# Reading an Antibody Interface on a DUF424 Family Protein

Near the end of this target's chain, a strand carries a tyrosine: a broad aromatic ring with a polar tip, open to an antibody's heavy chain. What should sit against it, and against the surfaces around it?

The target is a DUF424 family protein from Archaea, and the binder is an antibody Fv with two chains, VH and VL. Every structure and every binding effect here is computed, not measured, so read each one as a prediction.

Target sequence: MQKEKFIAWLKQFSHPVGHTIAACDLPLLGRTLTLNSNGKEISVNAGFYGGKKVTKDELIFHLKRGDFLNLIGQEVVTTAEEIGAAHKESKVFLSSENDEEVPHVQVYKMKI

Starting binder: VH: EVQLVESGGGLVKPGGSLKLSCAASGFTFSKNIMSWVRQTPEKRLEWVATIINDDSNKYYPDSVKGRFTISRDNAKNSLYLQMSSLRSEDTAMYYCARAEMTFGGMFLFEYWGQGTSVTVSS VL: EIVLTQSPALMAASPGEKVTITCSVSLSISTNGLFWYQQKSETSPKPWIYGTSNLVSGVPVRFSGSGSGTSYSLTISSMEAEDAATYYCQQFQSSPITFGGGTKLEIK

Computed backbone of the complex, before any changes:
Amino acid sequence: MQKEKFIAWLKQFSHPVGHTIAACDLPLLGRTLTLNSNGKEISVNAGFYGGKKVTKDELIFHLKRGDFLNLIGQEVVTTAEEIGAAHKESKVFLSSENDEEVPHVQVYKMKI
Amino acid sequence: EVQLVESGGGLVKPGGSLKLSCAASGFTFSKNIMSWVRQTPEKRLEWVATIINDDSNKYYPDSVKGRFTISRDNAKNSLYLQMSSLRSEDTAMYYCARAEMTFGGMFLFEYWGQGTSVTVSS
Amino acid sequence: EIVLTQSPALMAASPGEKVTITCSVSLSISTNGLFWYQQKSETSPKPWIYGTSNLVSGVPVRFSGSGSGTSYSLTISSMEAEDAATYYCQQFQSSPITFGGGTKLEIK
Repeated sequence: MQKEKFIAWLKQFSHPVGHTIAACDLPLLGRTLTLNSNGKEISVNAGFYGGKKVTKDELIFHLKRGDFLNLIGQEVVTTAEEIGAAHKESKVFLSSENDEEVPHVQVYKMKI
Repeated sequence: EVQLVESGGGLVKPGGSLKLSCAASGFTFSKNIMSWVRQTPEKRLEWVATIINDDSNKYYPDSVKGRFTISRDNAKNSLYLQMSSLRSEDTAMYYCARAEMTFGGMFLFEYWGQGTSVTVSS
Repeated sequence: EIVLTQSPALMAASPGEKVTITCSVSLSISTNGLFWYQQKSETSPKPWIYGTSNLVSGVPVRFSGSGSGTSYSLTISSMEAEDAATYYCQQFQSSPITFGGGTKLEIK
């Protein structure tokens, strides 16, 4: 029997036009990254992403139910792509101080 | 470069109707949340309407609900506001705005047009 | 509906002075749901601060934002002539979306 591992930080927001899921890979919380397209520094803000730690199954549950997704990191972005919640062509890339490439995606879900 | 250009404002009597337009360019219009925000002569900012992606996801404050209809034509990259039963308190500069999900935040009105003026007067 | 009350409505500051503008919120909101805009005469508002404390790209570092619950502020550490404008707070946490009444900041 395999123990479930936490893979991400996740926070939920209810607002006038829906429900936003903000999630990031565990190591990314509190870090500053640079958007590749324009050099802008982006903080992985604990106030936005730093809700609770979630397993992959918990992440998937929230990704399926959110109206808007704001995701940063290889684990959370790949999971969203695997379940069809995000398209691969929608992501942009951030860089760490070590030139590590970090994917980021914002998803506005289509209603059926 | 993102551009939003409003048109269709003018003078109208109370109880009248107007349709505002916003021509959008420089982004994939159909995939973006669009809003109307107005600024009164007293310089107060008031949210008027939001449309997410199509006709099923429209949001209004009670002050305009039932009188105003937001719509979009994605083929024409155009946003609309149909206003009816206009009142003197609807007098304002009407801005087309793109609501943006910011990195690390939720939504803000990041891009605004120059506005189109609506005056409701007897 | 959530009412945002800004104070002061009008103020002036000399170059180099510290400026603090406040936004009082009628119900407690999340810090992620509070935003600031700058508007200069004859122009549309510009996004300035998002999520209480995050500067929009291009905003000078002399600006900062803080707060929680029902009390928020925008601070300019050292006033410059170009900072003369009207500043609006805005909440995006609850319908309807609402703005503060504005603070007009003038240069002395």

Residues are numbered sequentially along each chain. The tyrosine is the target's Y108. In the starting model, VH I33, M101 and F107 pack against it, and the target's F68 lies beside it. VL F92 covers a loop at H15, P16 and V17, while VL N32 meets F13 and F48. The starting binder is the first baseline; a mutant replaces it only if its predicted binding is better.

## VH M101N with VL F92N

Is binding to the target diminished in the M101N and F92N variant? Yes, it is predicted to be much diminished, and the baseline stays. In the baseline, M101 in CDR-H3 packs on the target's F68, N70, Q106 and Y108, and its backbone hydrogen-bonds to Q106 and Y108. F92 in CDR-L3 packs on H15, P16 and V17. The model cannot place either asparagine reliably. A likely reason is that small polar side chains replace two large nonpolar ones, though the pair cannot show which loss matters more.

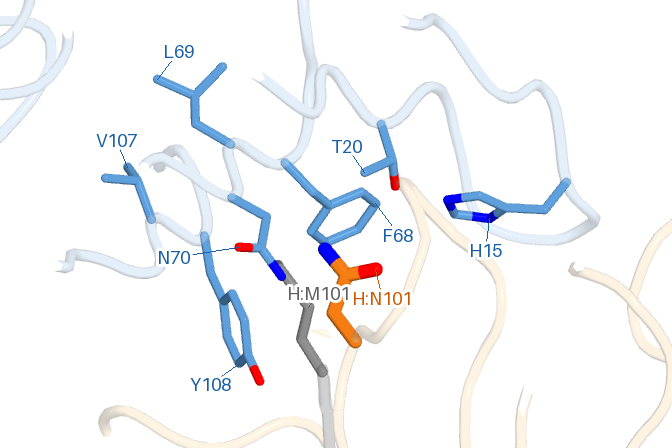
VH M101N laid onto the earlier design's pose, near the target's F68, N70 and Y108; the old side chain is gray, the new one orange and the target's residues blue. Throughout, dashed lines are the polar contacts of just the one model drawn; the description keeps to bonds found in a majority of the models.

## VH K31R with VH I33V

True or false: with K31R and I33V, the binder no longer binds the target as well as the baseline. False; predicted binding is about the same, so the baseline stays. Both mutations lie in CDR-H1. K31 has no steady partner, and R31 only grazes the target's M110 and I112. I33 packs on F68 and Y108, whereas V33 makes slight contact with F68 and M110. Perhaps little changes because valine is still nonpolar and R31 keeps the positive charge.

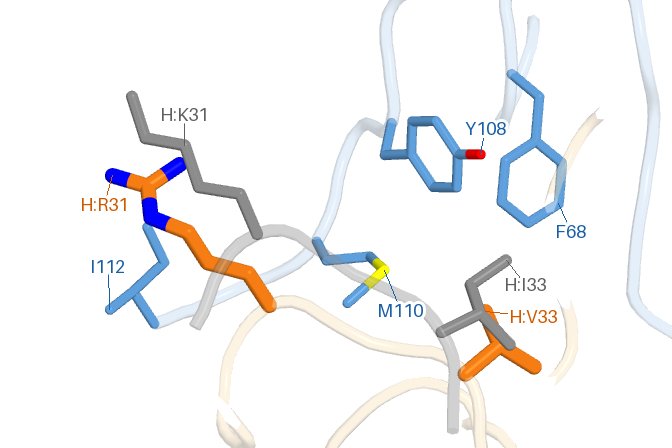
VH I33V and K31R, with the target's F68, Y108, M110 and I112.

## VL Q93P with VL S94I

Is binding lost with Q93P and S94I? Yes, predicted binding declines sharply, and the mutant is dropped. Both residues sit in CDR-L3, where Q93 lightly touches the target's S14, H15 and P16, and S94 lightly touches P16. Neither P93 nor I94 gets a dependable position in the model. The original contacts are too slight to explain so large a drop.

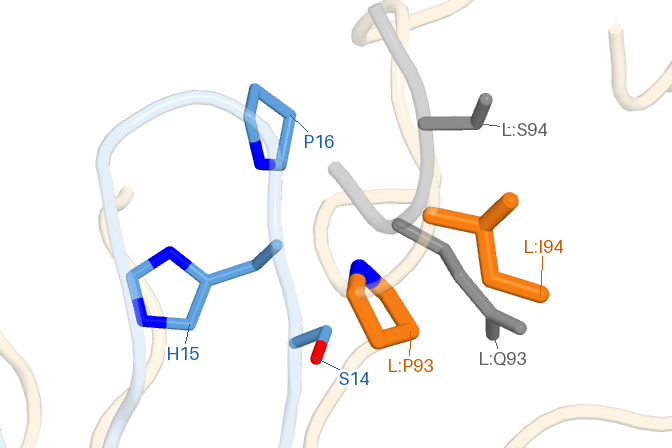
VL Q93P and S94I, with the target's S14, H15 and P16.

## VH Y59S with VL S94Q

If you tried Y59S and S94Q in the binder, what outcome for binding would you anticipate? Essentially no change is predicted, and the baseline remains. Y59 in CDR-H2 packs on the target's V17; the much smaller S59 only grazes P16. In CDR-L3, S94 and Q94 alike make slight contact with P16. The tyrosine's packing may therefore be dispensable, unless Q94 quietly compensates.

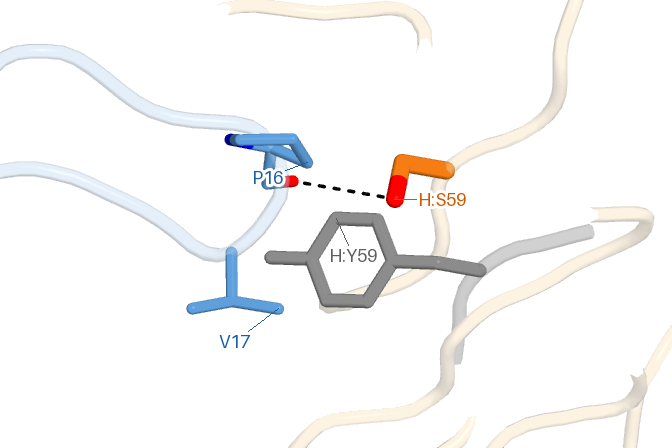
VH Y59S, with the target's P16 and V17.

## VH F103S with VL F92S

Is binding to the target diminished in the F103S and F92S variant? Yes, by a wide margin in the prediction, so the baseline holds. F103 in CDR-H3 packs on the target's I42, L94 and H104, while F92 covers H15, P16 and V17. Neither serine is placed with confidence. Serine is small and polar, so it probably cannot fill the space of an aromatic ring, but the two losses come together.

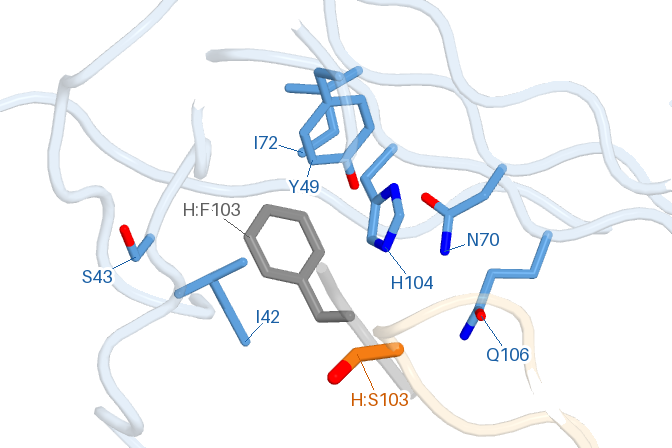
VH F103S, with the target's I42, Y49, I72 and H104 among the residues drawn.

## VH G105A with VL S57H

True or false: with G105A and S57H, the binder no longer binds the target as well as the baseline. False; it is predicted to bind better, and both mutations carry forward into a new baseline. G105 in CDR-H3 lightly touches the target's F48 and N70, and A105 touches only F48. S57 in CDR-L2 has no steady contact, while H57 comes lightly against N38 and K40. These small changes do not really explain the gain, and neither mutation can claim it alone.

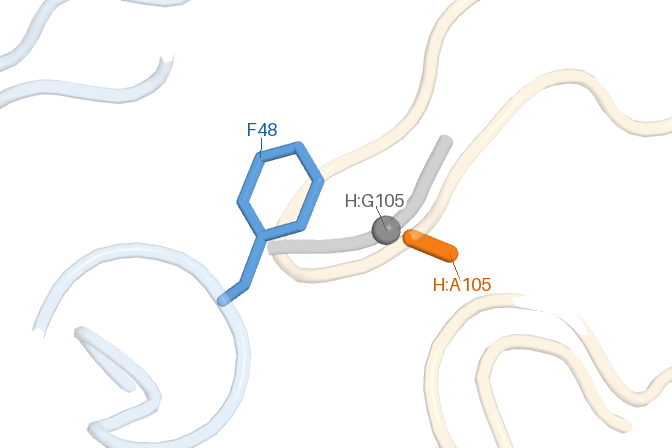
VH G105A, with the target's F48.

## VH N57L with VL L55I

Is binding lost with N57L and L55I? Yes, predicted binding declines, and the baseline stays. N57 in CDR-H2 has no steady partner; L57 packs on the target's K111. L55 in CDR-L2 grazes K40, and I55 loses even that. VL N54 gains a hydrogen bond to N45, but VH M101 gives up its packing on L69, N70 and Q106. That lost packing may outweigh the new contacts, and leucine offers no charge to a neighborhood that includes charged residues.

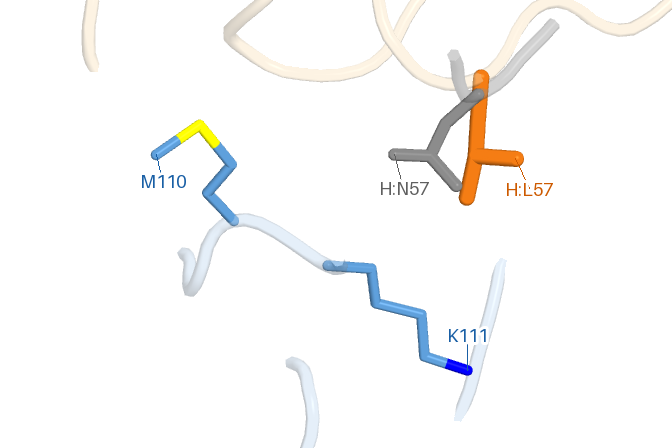
VH N57L, with the target's M110 and K111.

## VH M101I with VH G104Y

If you tried M101I and G104Y in the binder, what outcome for binding would you anticipate? A steep decline is predicted, and the baseline is kept. Both sit in CDR-H3. M101 packs on the target's F68, L69, N70, Q106 and Y108 and makes backbone hydrogen bonds to the last two; G104 lightly touches F48 and Y49. Neither replacement is reliably placed. Tyrosine is far bulkier than glycine, so crowding is a plausible cause, but M101I shares the blame.

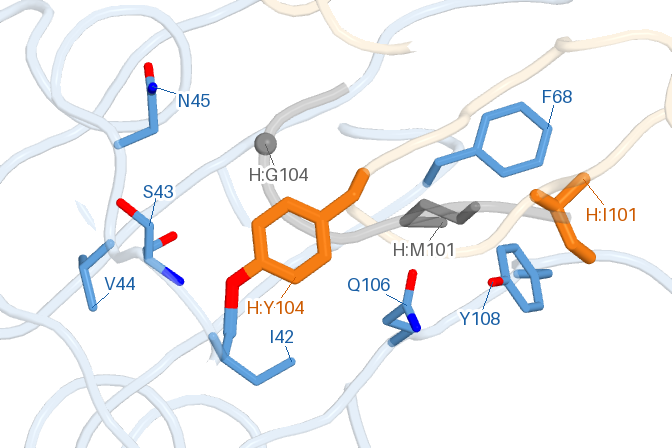
VH M101I and G104Y, with the target's I42, N45, F68, Q106 and Y108 among the residues drawn.

## VH F103G with VH G104E

Is binding to the target diminished in the F103G and G104E variant? Yes, greatly, according to the prediction, so nothing is carried forward. F103 packs on the target's I42, I72, L94 and H104; G103 has only a backbone hydrogen bond to Q106. E104 does gain a hydrogen bond to N45 and packing on F48. The whole pose shifts, however, and I33 loses Y108 while M101 loses F68 and L69. Glycine has no side chain to replace the ring's packing, which probably contributes.

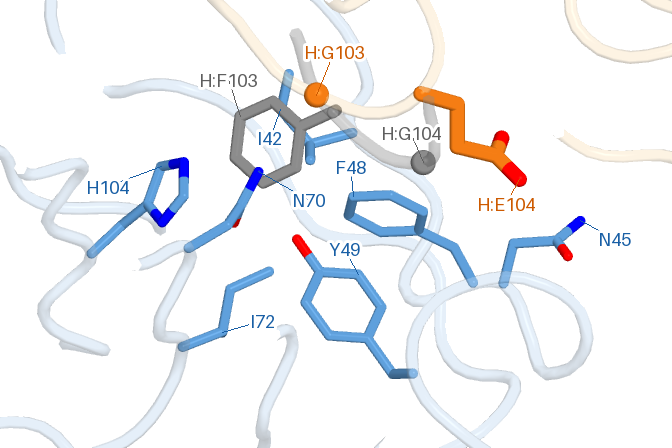
VH F103G and G104E, with the target's I42, N45, F48, I72 and H104 among the residues drawn.

## VH N57R with VH F103I

True or false: with N57R and F103I, the binder no longer binds the target as well as the baseline. False; it is predicted to bind far better, and both mutations enter the new baseline. N57 has no steady contact, but R57 forms a salt bridge with the target's D67, hydrogen-bonds to the backbone of K109 and packs on K111. I103 still packs on I42 and H104, though it gives up I72 and L94. The backbone of G104 gains hydrogen bonds to N45 and Y49, while VL F92 loses H15. Arginine's positive charge suits D67, a likely part of the gain, but the mutations are not tested apart.

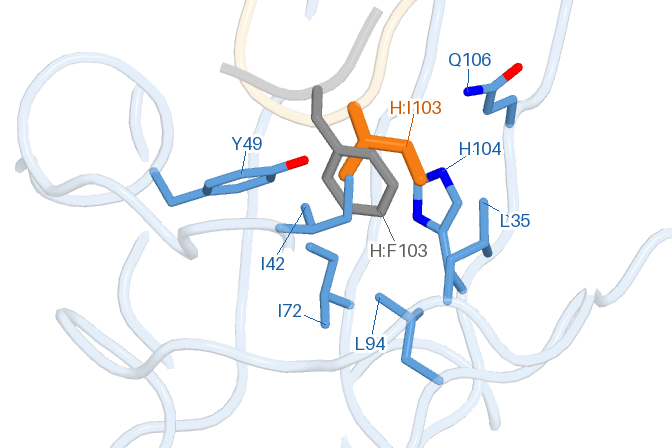
VH F103I, with the target's L35, I42, I72, L94 and H104 among the residues drawn.

## VH M106L with VL F92L

Is binding lost with M106L and F92L? Yes, a decline is predicted, and the baseline stays. M106 in CDR-H3 packs on the target's F13, while L106 reaches F13, H15 and F48. F92 packs on P16 and V17, whereas L92 packs on H15 instead. Elsewhere, VH I52 loses V17 and R57 loses K111. Leucine lacks the broad aromatic face of phenylalanine, which may weaken cover over the loop.

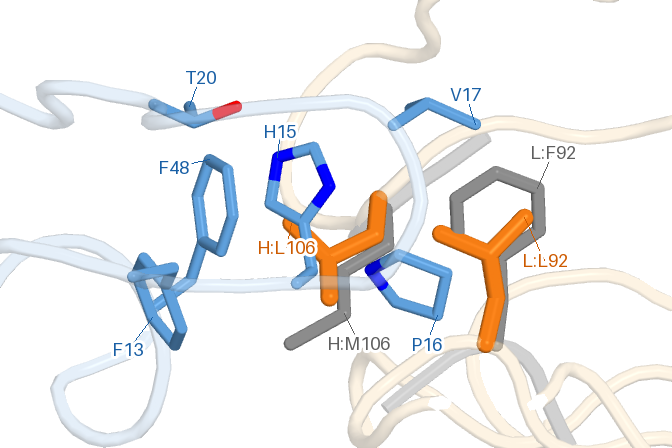
VH M106L and VL F92L, with the target's F13, H15, P16, V17 and F48 among the residues drawn.

## VH I33L with VL F92L

If you tried I33L and F92L in the binder, what outcome for binding would you anticipate? A large decline is predicted, and the mutant is set aside. L33 keeps I33's packing on the target's F68 and Y108. L92 keeps P16 but loses V17. Although VH I103 gains L94 and L108 gains V17, I52 loses V17 and F68, and R57 loses its hydrogen bond to the backbone of K109. These losses may contribute, but they do not divide the blame between the mutations.

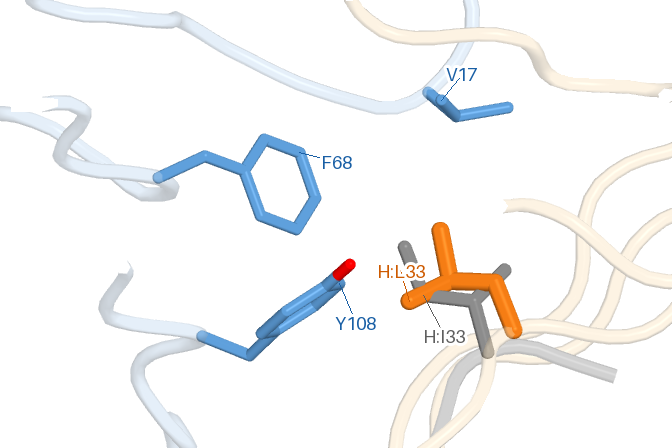
VH I33L, with the target's V17, F68 and Y108.

## VH M106L with VL N32A

Is binding to the target diminished in the M106L and N32A variant? No; it is predicted to be enhanced, and both mutations join the baseline. L106 packs on the target's F13, T20 and F48, where M106 packs on F13 alone. In CDR-L1, A32 keeps N32's packing on F13 and F48 but loses its hydrogen bond to the backbone of G47. VL S30 makes a bond to that backbone instead. A nonpolar pair facing two phenylalanines is a reasonable explanation, with the credit shared.

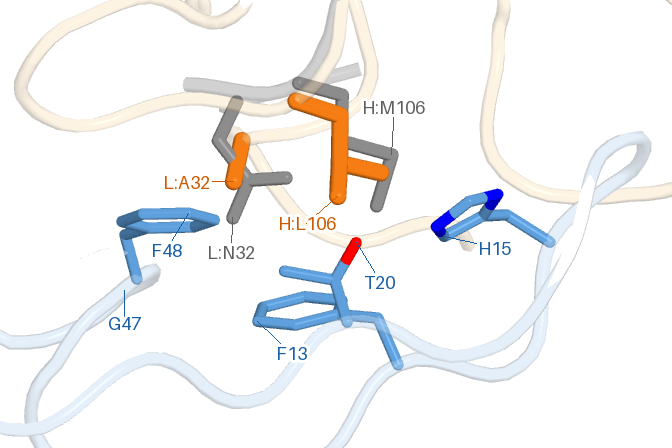
VH M106L and VL N32A, with the target's F13, T20, G47 and F48 among the residues drawn.

## VH S56E with VH M101Q

True or false: with S56E and M101Q, the binder no longer binds the target as well as the baseline. False; it is predicted to bind about as well, so the baseline is unchanged. In CDR-H2, S56 grazes the target's K111, while E56 packs on it and forms a salt bridge. Q101 gives up packing on F68 and N70 but keeps Q106 and Y108, and its side chain hydrogen-bonds to the backbone of V107. Perhaps the new polar contacts offset the lost packing.

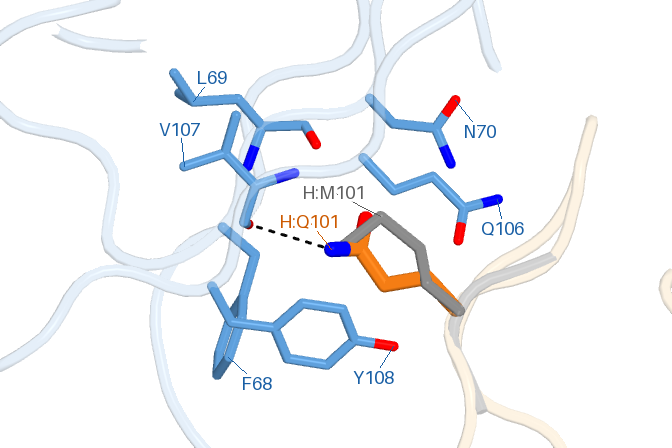
VH M101Q, with the target's F68, N70, Q106, V107 and Y108 among the residues drawn.

## VH N53Y with VL S95L

Is binding lost with N53Y and S95L? Yes, predicted binding falls a long way, and the baseline stays. Y53 in CDR-H2 adds packing on the target's Y108 and K109 to N53's contact with M110, plus a hydrogen bond to the backbone of K109. L95 in CDR-L3 still packs on P16. VH F107 gains V17, but T50 loses it, and VL S30 loses its bond to the backbone of G47. On balance, the contacts do not explain the size of the fall.

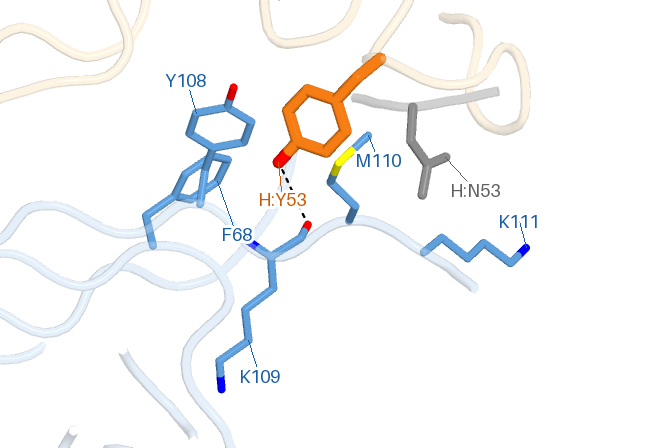
VH N53Y, with the target's Y108, K109 and M110 among the residues drawn.

## VH I33F with VH E100Y

If you tried I33F and E100Y in the binder, what outcome for binding would you anticipate? A decline is predicted, and the baseline remains. F33 keeps the target's F68 and Y108 and adds V17. In CDR-H3, E100 grazes Y108, and Y100 grazes Q106 as well. L106 gains H15, but I52 loses V17 and R57 loses its hydrogen bond to the backbone of K109. The larger rings may disturb these neighbors.

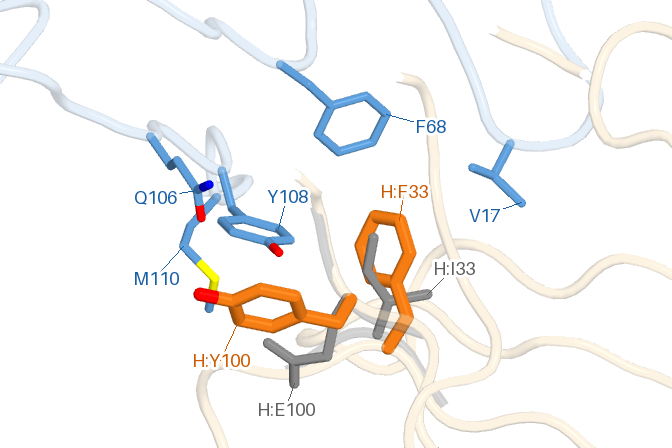
VH I33F and E100Y, with the target's V17, F68, Q106 and Y108 among the residues drawn.

## The Final Design

The best predicted binder carries VH N57R, F103I, G105A and M106L, with VL N32A and S57H. Its predicted binding is far better than the starting design's.

Final binder: VH: EVQLVESGGGLVKPGGSLKLSCAASGFTFSKNIMSWVRQTPEKRLEWVATIINDDSRKYYPDSVKGRFTISRDNAKNSLYLQMSSLRSEDTAMYYCARAEMTIGALFLFEYWGQGTSVTVSS VL: EIVLTQSPALMAASPGEKVTITCSVSLSISTAGLFWYQQKSETSPKPWIYGTSNLVHGVPVRFSGSGSGTSYSLTISSMEAEDAATYYCQQFQSSPITFGGGTKLEIK

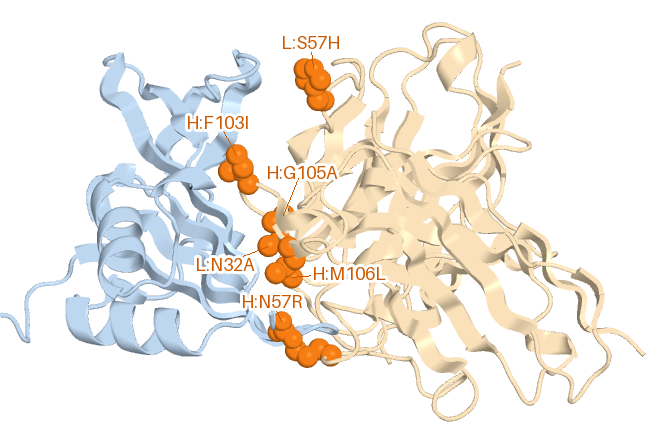
The whole final complex, with the target pale blue, the binder pale orange and the side chains that differ from the start shown as orange spheres.

## What This Target Wants from a Binder

The predictions favor a mostly nonpolar heavy-chain center. Isoleucine at VH 33 suits the target's F68 and Y108; valine appears tolerable, while the pairs containing leucine or phenylalanine decline. M101 serves the same strands, and glutamine there holds level alongside S56E. At VH 103, isoleucine or phenylalanine can fill the space near I42 and H104, whereas the pairs that bring in serine or glycine fare badly. Leucine at VH 106 and alanine at VL 32 together suit F13 and F48.

Around this center, arginine at VH 57 offers the positive charge that D67 can use. A salt bridge is no guarantee, though: the one from E56 to K111 brings no net gain. G104 is best left small, since both pairs that enlarge it decline.

On the light chain, the predictions favor keeping F92 over H15, P16 and V17. Every pair that replaces it, whether with asparagine, serine or leucine, does worse, though it is never tested alone. Also avoid judging a mutation by its new contacts only: N53Y gains several, yet its pair falls far behind.